Scientist: The target is a DUF3575 domain-containing protein from Spirosoma validum, with this sequence: MLISYSGFSQRLTAPTTEAVNYLERSVWRLTVLAPGILNESRIGPKSGVMASRGLSIGRGTISLNFSPYINTYVSVGGRYFYNLSRRYVKGKSTKFNSANYLMIRTNYTFPPFLIDYEPRITIGVLQGLSVNALWGIQRTFQSNIYLNFATGVKIAPNGYGLAGNFIVGYTFLNKKGPRY

The starting minibinder is: SPSLYEKVKIALSKLFAESGVNSINAVDLYGDIMALAKDAKGDAEKFEKWFSKLMKFYRESIKEYPEFYSEKFIELEKEAEKVVRKIIEEEKAK

The predicted pose of the binder on its target:
Amino acid sequence: MLISYSGFSQRLTAPTTEAVNYLERSVWRLTVLAPGILNESRIGPKSGVMASRGLSIGRGTISLNFSPYINTYVSVGGRYFYNLSRRYVKGKSTKFNSANYLMIRTNYTFPPFLIDYEPRITIGVLQGLSVNALWGIQRTFQSNIYLNFATGVKIAPNGYGLAGNFIVGYTFLNKKGPRY
Amino acid sequence: SPSLYEKVKIALSKLFAESGVNSINAVDLYGDIMALAKDAKGDAEKFEKWFSKLMKFYRESIKEYPEFYSEKFIELEKEAEKVVRKIIEEEKAK
């Protein structure tokens, strides 16, 4: 009885316990500030796996060098949405996995391209494998625009440091599978 | 006289410490209950409404994802509900 009642489309309009209390089965997102594509798929009541591929744009760590660079990256990680239940209970939006989370993410950054690269210079640009431990905030609005802010630390073969992101994007695919 | 939050904190802290359950699920359950008790600001009826929805969430999650919940955690969840509902009933009787 419990699952059949909660699975109907009316849960998005109800302020009661009938609201979605689970992560979406599978969500696709396009990102615009760091162009890319992301899938986020449920693996537990508050846990999901994300995978993404895209571009990042930035400057090197060399403070006197103003040359911009572009990287491609791939990432996979696990997210634990620790306040999902509290948001659900209080009637706050959980639309398309809107909650706060903790994440462990493995990221691989490919060698960069330089925009307006003129002289060959050695740029201290991090590339290759890193593992990130992040705290994040994800919100999907009524228009399916989403925001994702995260901050934390990263560990790479050449050291450790701070990691984070601010992503704006659009959520466009959602698979609503049956509950077991 | 202690507040609703303090009554819940004292009772649950004892229960969880004595349970021997040291999983992230137990930390999560404790944190969820305590956050709701804090945010209810002494309103026992508001807390009861939120708490009942929270217990429904965990019951459904245990059914849907039995591999994530140990038998010890399931018993802890049941005992926590009993303890908290007793406190709620006492607060509503005032």

Colleague: Every structure and binding outcome here is a computed prediction, not a measurement.

Scientist: What does Trp50Arg+Tyr69Ile do to the starting binder?

Colleague: Computed binding goes down. The binder's Trp50, in helix 3, lies against target Val89 and Lys90, while arginine keeps only Val89. In the following loop, Tyr69 rests on target Pro45, but isoleucine finds no lasting partner. Despite some gains elsewhere, binder Leu36 and Asp39 also stop packing against Lys90. Losing broad aromatic surfaces plausibly costs more than those gains repay, so the start remains the working design.

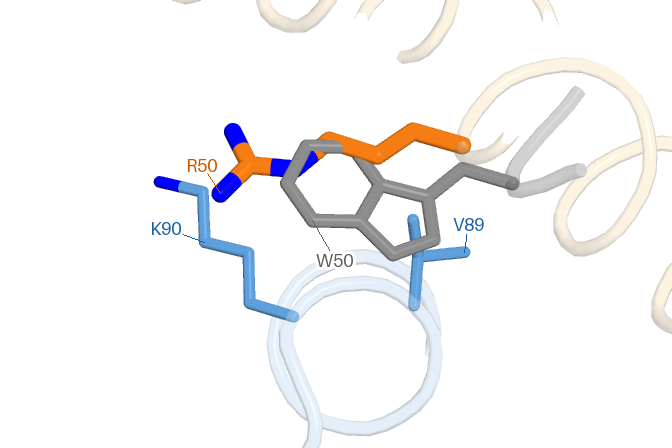
Binder Trp50Arg beside target Val89 and Lys90, with the old side chain gray, the new one orange and target residues blue. Each close-up shows one of several predicted models, with close polar atoms joined by dashes; the text follows the consensus of the predictions, so the two can differ.

Scientist: How does Asp28Arg+Glu60Ile fare?

Colleague: Predicted affinity falls sharply, and no reliable bound arrangement emerges. In binder helix 2, Asp28 forms a salt bridge with target Lys46 and a hydrogen bond with target Tyr80, whereas binder Glu60 only grazes target Tyr22. Putting a positive arginine beside that lysine is the likelier problem, though the replacements are not separated.

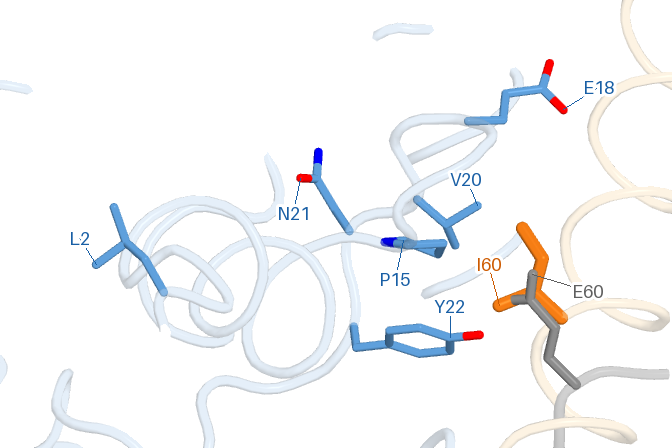
Binder Glu60Ile with target Glu18, Val20, Asn21 and Tyr22.

Scientist: And Leu36Tyr+Glu64Gln?

Colleague: The modelled interface deteriorates severely, leaving the binder's placement uncertain. Its Leu36, in helix 2, sits against target Val89 and Lys90, and its Glu64, in helix 3, against target Tyr22. A tyrosine may be too bulky for the leucine's space, but the lost glutamate charge could matter too.

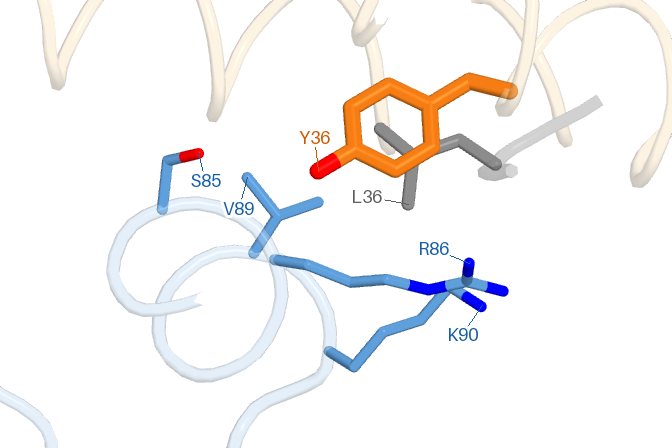
Binder Leu36Tyr with target Ser85, Arg86, Val89 and Lys90.

Scientist: What about Ile24Leu on its own?

Colleague: Predicted affinity rises, and this candidate becomes the working design. The contacts don't explain it: the binder's Ile24 just brushes target Tyr80, and the leucine has no consistent target contact in this model. Leucine generally suits helices better than beta-branched isoleucine, so it might steady helix 2.

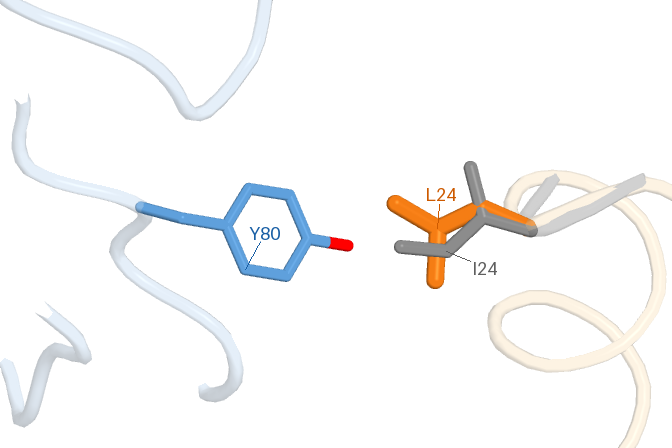
Binder Ile24Leu near target Tyr80, with the old binder laid onto the new pose.

Scientist: With Leu24 in place, what comes of Asp32Tyr+Tyr65Val?

Colleague: Computed binding goes down steeply, with no dependable docking. The binder's Asp32, in helix 2, makes salt bridges to target Lys46 and Arg86 and a hydrogen bond to Ser85. Its loop residue Tyr65 hydrogen-bonds to target Arg42 and lies against Gly44, Pro45 and Arg179. Tyrosine cannot supply the aspartate's charge, and valine has neither ring nor hydroxyl, so both could contribute.

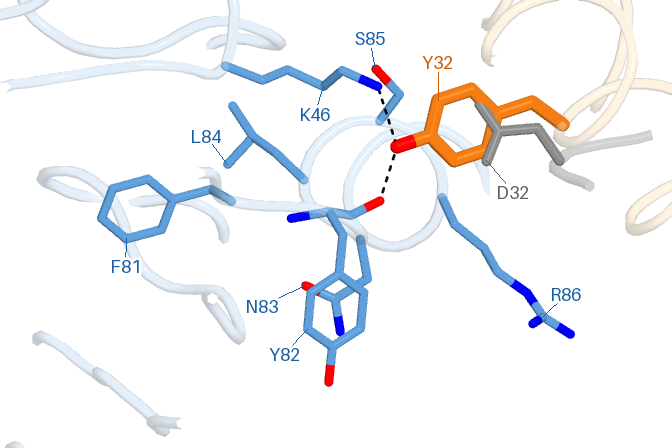
Binder Asp32Tyr with target Lys46, Tyr82, Ser85 and Arg86.

Scientist: How about Asp28Gly+Asp32Asn?

Colleague: There is a large fall in predicted affinity, and the binder shifts. Its Gly28 gives up the links to target Lys46 and Tyr80. Its Asn32 keeps the hydrogen bond to target Ser85 but loses the salt bridges, and some helix 3 packing goes as well. Since asparagine is close to aspartate in shape, I infer that this basic patch needs negative charge, although glycine may also loosen the helix.

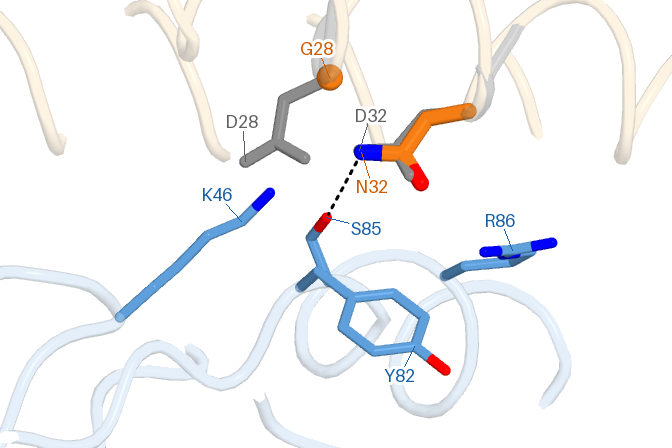
Binder Asp28Gly+Asp32Asn with target Lys46, Ser85 and Arg86, the old binder laid onto the new pose.

Scientist: What happens with Phe57Leu+Glu67Thr?

Colleague: Computed binding is essentially unchanged, so the working design stays. In binder helix 3, Phe57 touches target Lys46 and Ser85, while leucine touches Asn21, Ser85 and Tyr88. Binder Thr67 drops the glutamate's salt bridge to target Arg179, and binder Asp32 loses its hydrogen bond to Ser85. The leucine's new packing may offset these losses, or they may matter little here.

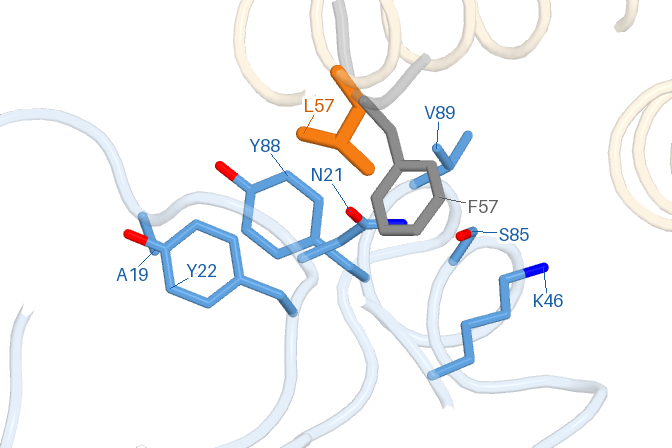
Binder Phe57Leu with target Asn21, Lys46, Ser85 and Tyr88.

Scientist: And Asp32His+Glu64Arg?

Colleague: The modelled interface deteriorates greatly, and no convincing complex forms. A mostly neutral histidine is a poor substitute for binder Asp32 between target Lys46 and Arg86. Binder Glu64 hydrogen-bonds to the backbone of target Arg179, so an arginine there would bring like charges together. Both replacements make the binder less negative against a positive surface, which may explain the result.

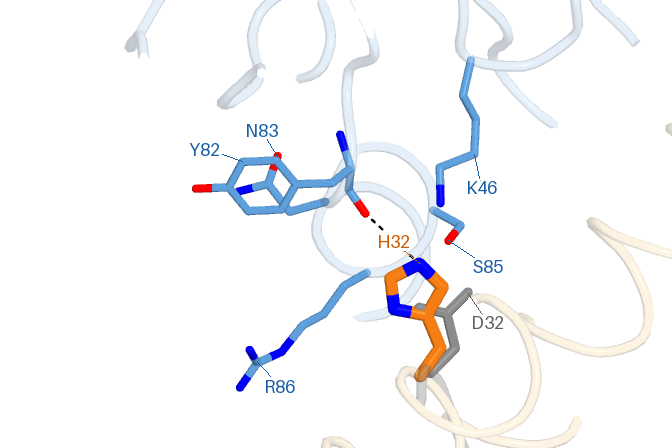
Binder Asp32His with target Lys46, Ser85 and Arg86.

Scientist: Where does Lys14Leu+Glu60Asp leave us?

Colleague: Computed binding goes up, and both replacements join Leu24 in the working design. The binder's Glu60 only skims target Tyr22, but the shorter aspartate hydrogen-bonds to target Asn21. Binder position 14, in helix 1, has no persistent target contact with either side chain. The new bond is the visible explanation, though an indirect benefit from Leu14 remains possible.

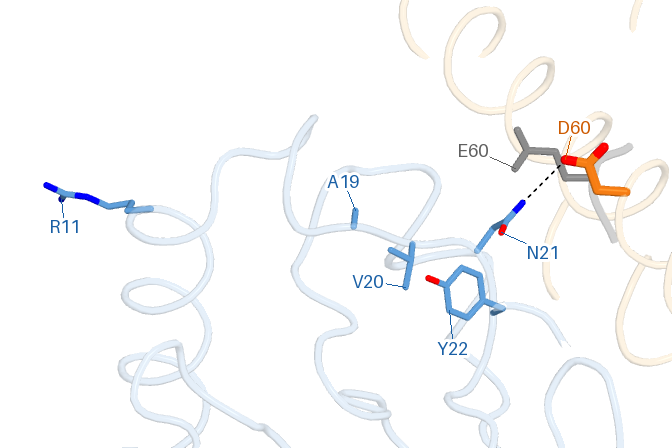
Binder Glu60Asp with target Val20, Asn21 and Tyr22.

Scientist: What is the result of Ala35Glu+Phe57Leu?

Colleague: Predicted affinity falls a long way. Binder Glu35 lies against target Arg86, as the alanine does, without gaining a salt bridge. Binder Leu57 keeps target Asn21 and Tyr88 but loses the ring's contacts with Lys46 and Ser85. The binder's Asp28 also loses its salt bridge, and Asp32 its hydrogen bond. Leu57 is tolerated alongside Thr67, so I suspect that Glu35, or the combination, disturbs the neighboring aspartates.

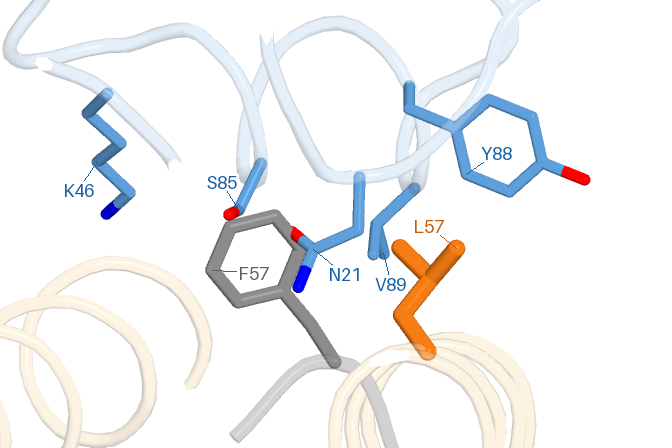
Binder Phe57Leu with target Asn21, Lys46, Ser85 and Tyr88.

Scientist: And Leu54Val+Lys56Glu, both in helix 3?

Colleague: Computed binding goes down heavily, and the contacts reveal little about why. Binder Val54 still meets target Val89, and Glu56 loses only the lysine's glancing touch on target Tyr88. Valine may fill the space less well or weaken the helix, but the charge reversal could also be responsible.

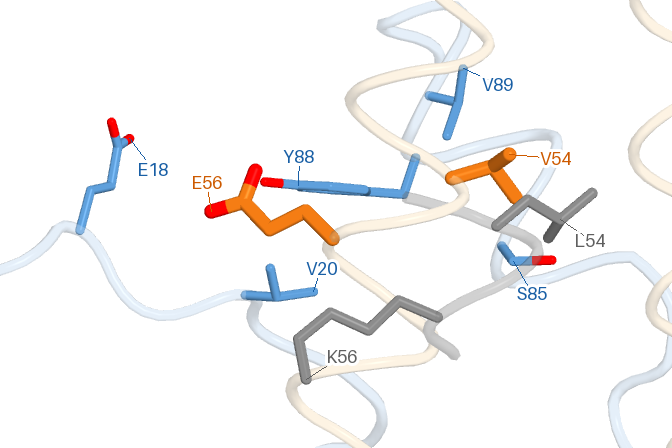
Binder Leu54Val+Lys56Glu with target Glu18, Tyr88 and Val89.

Scientist: How does the model treat Gly31Gln+Asp32Trp?

Colleague: Predicted affinity falls drastically, and the binder has no well-defined position. Its Gly31 is just within reach of target Arg86, so glutamine adds bulk near that residue. Tryptophan then removes the charge with which binder Asp32 holds target Lys46 and Arg86. Crowding and lost charge pairing are both plausible causes.

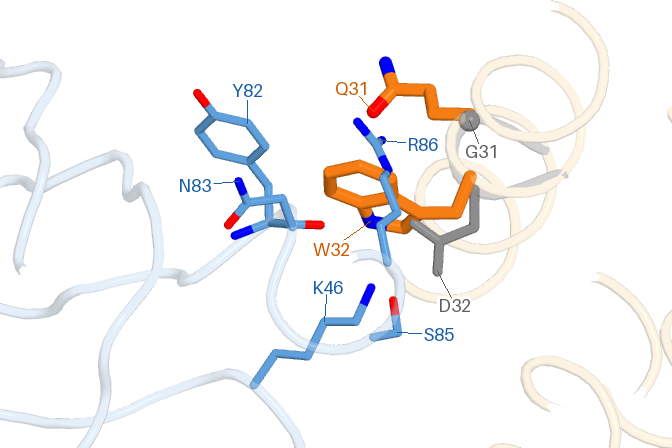
Binder Gly31Gln+Asp32Trp with target Lys46, Ser85 and Arg86, the variant laid onto the earlier design's pose.

Scientist: What about Lys53Gln+Tyr65Pro?

Colleague: The modelled interface holds about level, and neither replacement is kept. Binder Gln53 still touches target Val89 but loses the lysine's hydrogen bond to its backbone and the contact with Tyr88. Binder Pro65 gives up target Arg42, Gly44 and Pro45, while binder Asp28 gains packing against target Tyr80. The contacts don't account for so little change, which suggests that neither original side chain is indispensable.

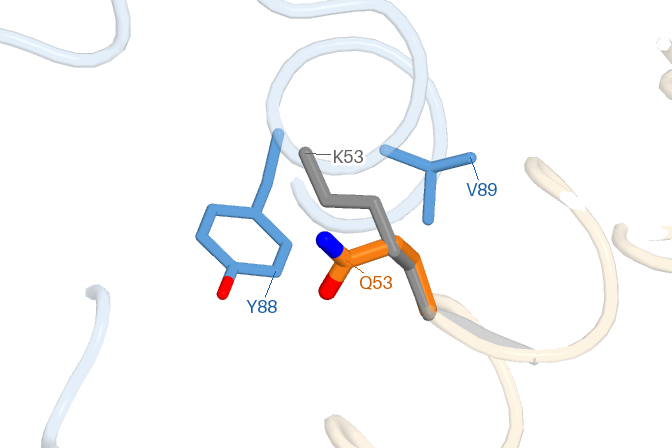
Binder Lys53Gln with target Tyr88 and Val89, the old binder laid onto the new pose.

Scientist: And Asp32Ser+Phe68Met?

Colleague: Computed binding goes down. Binder Ser32 scarcely reaches target Lys46 and Ser85, and its salt bridges are gone. In the binder's loop, Met68 keeps target Gly44 and Pro45 but loses Ile43. Binder Asp39 gains a salt bridge to target Arg86 while giving up packing on Lys90. That partial compensation, together with serine's small size, may be why this setback is milder than the others involving Asp32.

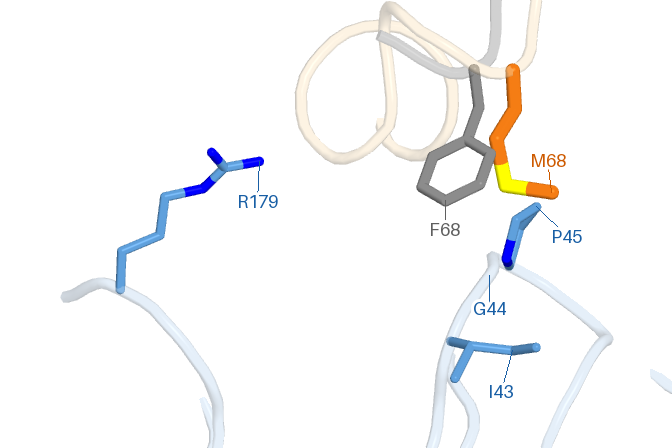
Binder Phe68Met with target Ile43, Gly44, Pro45 and Arg179.

Scientist: What does Phe57Leu+Tyr65Phe give?

Colleague: The modelled interface deteriorates, and the binder moves on the target. Its Leu57 again lacks contact with target Lys46 and Ser85. Its Phe65 lies against target Tyr22, Arg42 and Pro45 but has no hydroxyl to bond with Arg42. Because proline is tolerated at 65, that bond alone is an unlikely explanation. Binder Asp32 loses its bond to Ser85 in every Leu57 candidate, hinting that the phenylalanine supports that region.

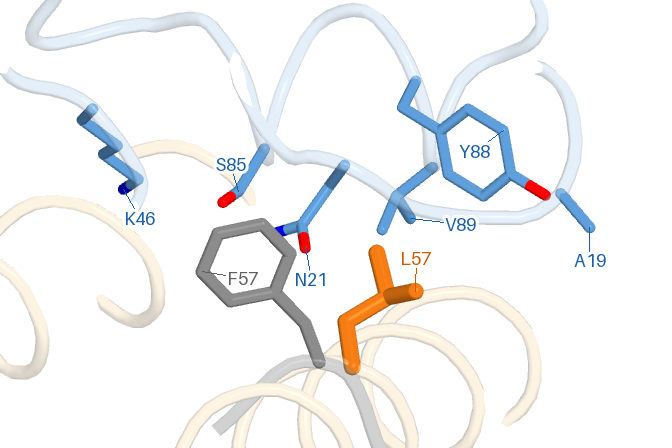
Binder Phe57Leu with target Asn21, Lys46, Ser85 and Tyr88.

Scientist: How does Lys63Arg+Phe73Tyr compare?

Colleague: The modelled interface improves, and the working design takes both replacements. Binder Arg63 makes only a faint new contact with target Val20, and position 73, in helix 4, has no regular target partner before or after. Elsewhere, binder Phe57 trades target Asn21 for Tyr22 and Leu84, and binder Asp60 gains a hydrogen bond to Tyr22. The benefit may come from helix 3 seating better, but neither replacement can be credited alone.

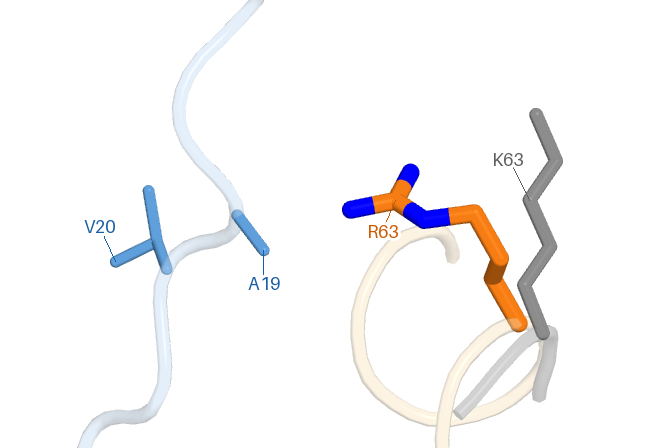
Binder Lys63Arg with target Ala19 and Val20.

Scientist: And Leu54Glu by itself?

Colleague: Predicted affinity falls sharply, with no trustworthy bound structure, so the leucine stays. Binder Leu54 rests against target Val89, and glutamate would put a charge against that nonpolar side chain. Taken with the Val54 candidate, this suggests that the position needs a hydrophobic residue of leucine's reach, perhaps for the binder's own fold as well.

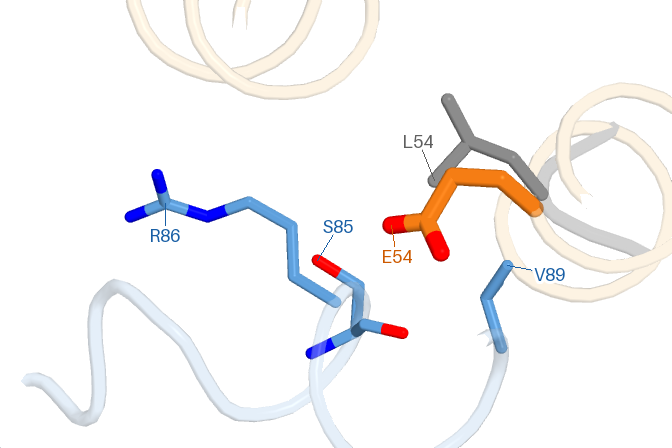
Binder Leu54Glu with target Ser85, Arg86 and Val89, the variant laid onto the earlier design's pose.

Scientist: Which design is best overall?

Colleague: The one carrying Lys14Leu+Ile24Leu+Glu60Asp+Lys63Arg+Phe73Tyr. Its computed binding is far above that of the start, and its interface is confidently modelled, with binder Leu24 now against target Tyr80. Its sequence is: SPSLYEKVKIALSLLFAESGVNSLNAVDLYGDIMALAKDAKGDAEKFEKWFSKLMKFYRDSIREYPEFYSEKYIELEKEAEKVVRKIIEEEKAK

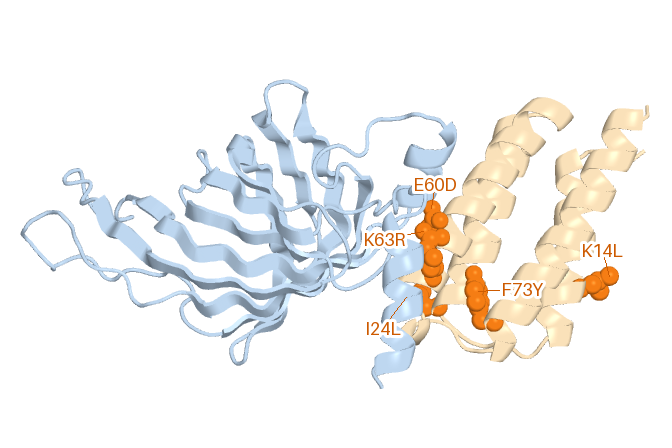
The final complex, with the target pale blue, the binder pale orange and side chains that differ from the start as orange spheres.

Scientist: So what does this target want from a binder?

Colleague: The predictions favor short acidic side chains at binder positions 28 and 32, facing target Lys46 and Arg86 and hydrogen-bonding to Tyr80 and Ser85. Beside them, they favor nonpolar cover for target Val89 and the stem of Lys90, supplied by binder Leu36, Trp50 and Leu54, with Asp39 pairing with the lysine's charge. Binder Phe57 spans target Tyr22, Lys46, Leu84, Ser85 and Tyr88, and a short hydrogen-bond acceptor, Asp60, suits the target loop at Asn21 and Tyr22. The binder's aromatic loop residues 65, 68 and 69 cover target Gly44 and Pro45, although 65 has some latitude.

The predictions argue against neutralizing or reversing the two central aspartates, adding bulk at 31, 32, 35 or 36, and shortening or charging Leu54. Most of that evidence comes from paired replacements, and of those warnings only the one against glutamate at 54 is isolated. The favored changes leave the central contacts intact and adjust the edges of the interface or the scaffold behind it.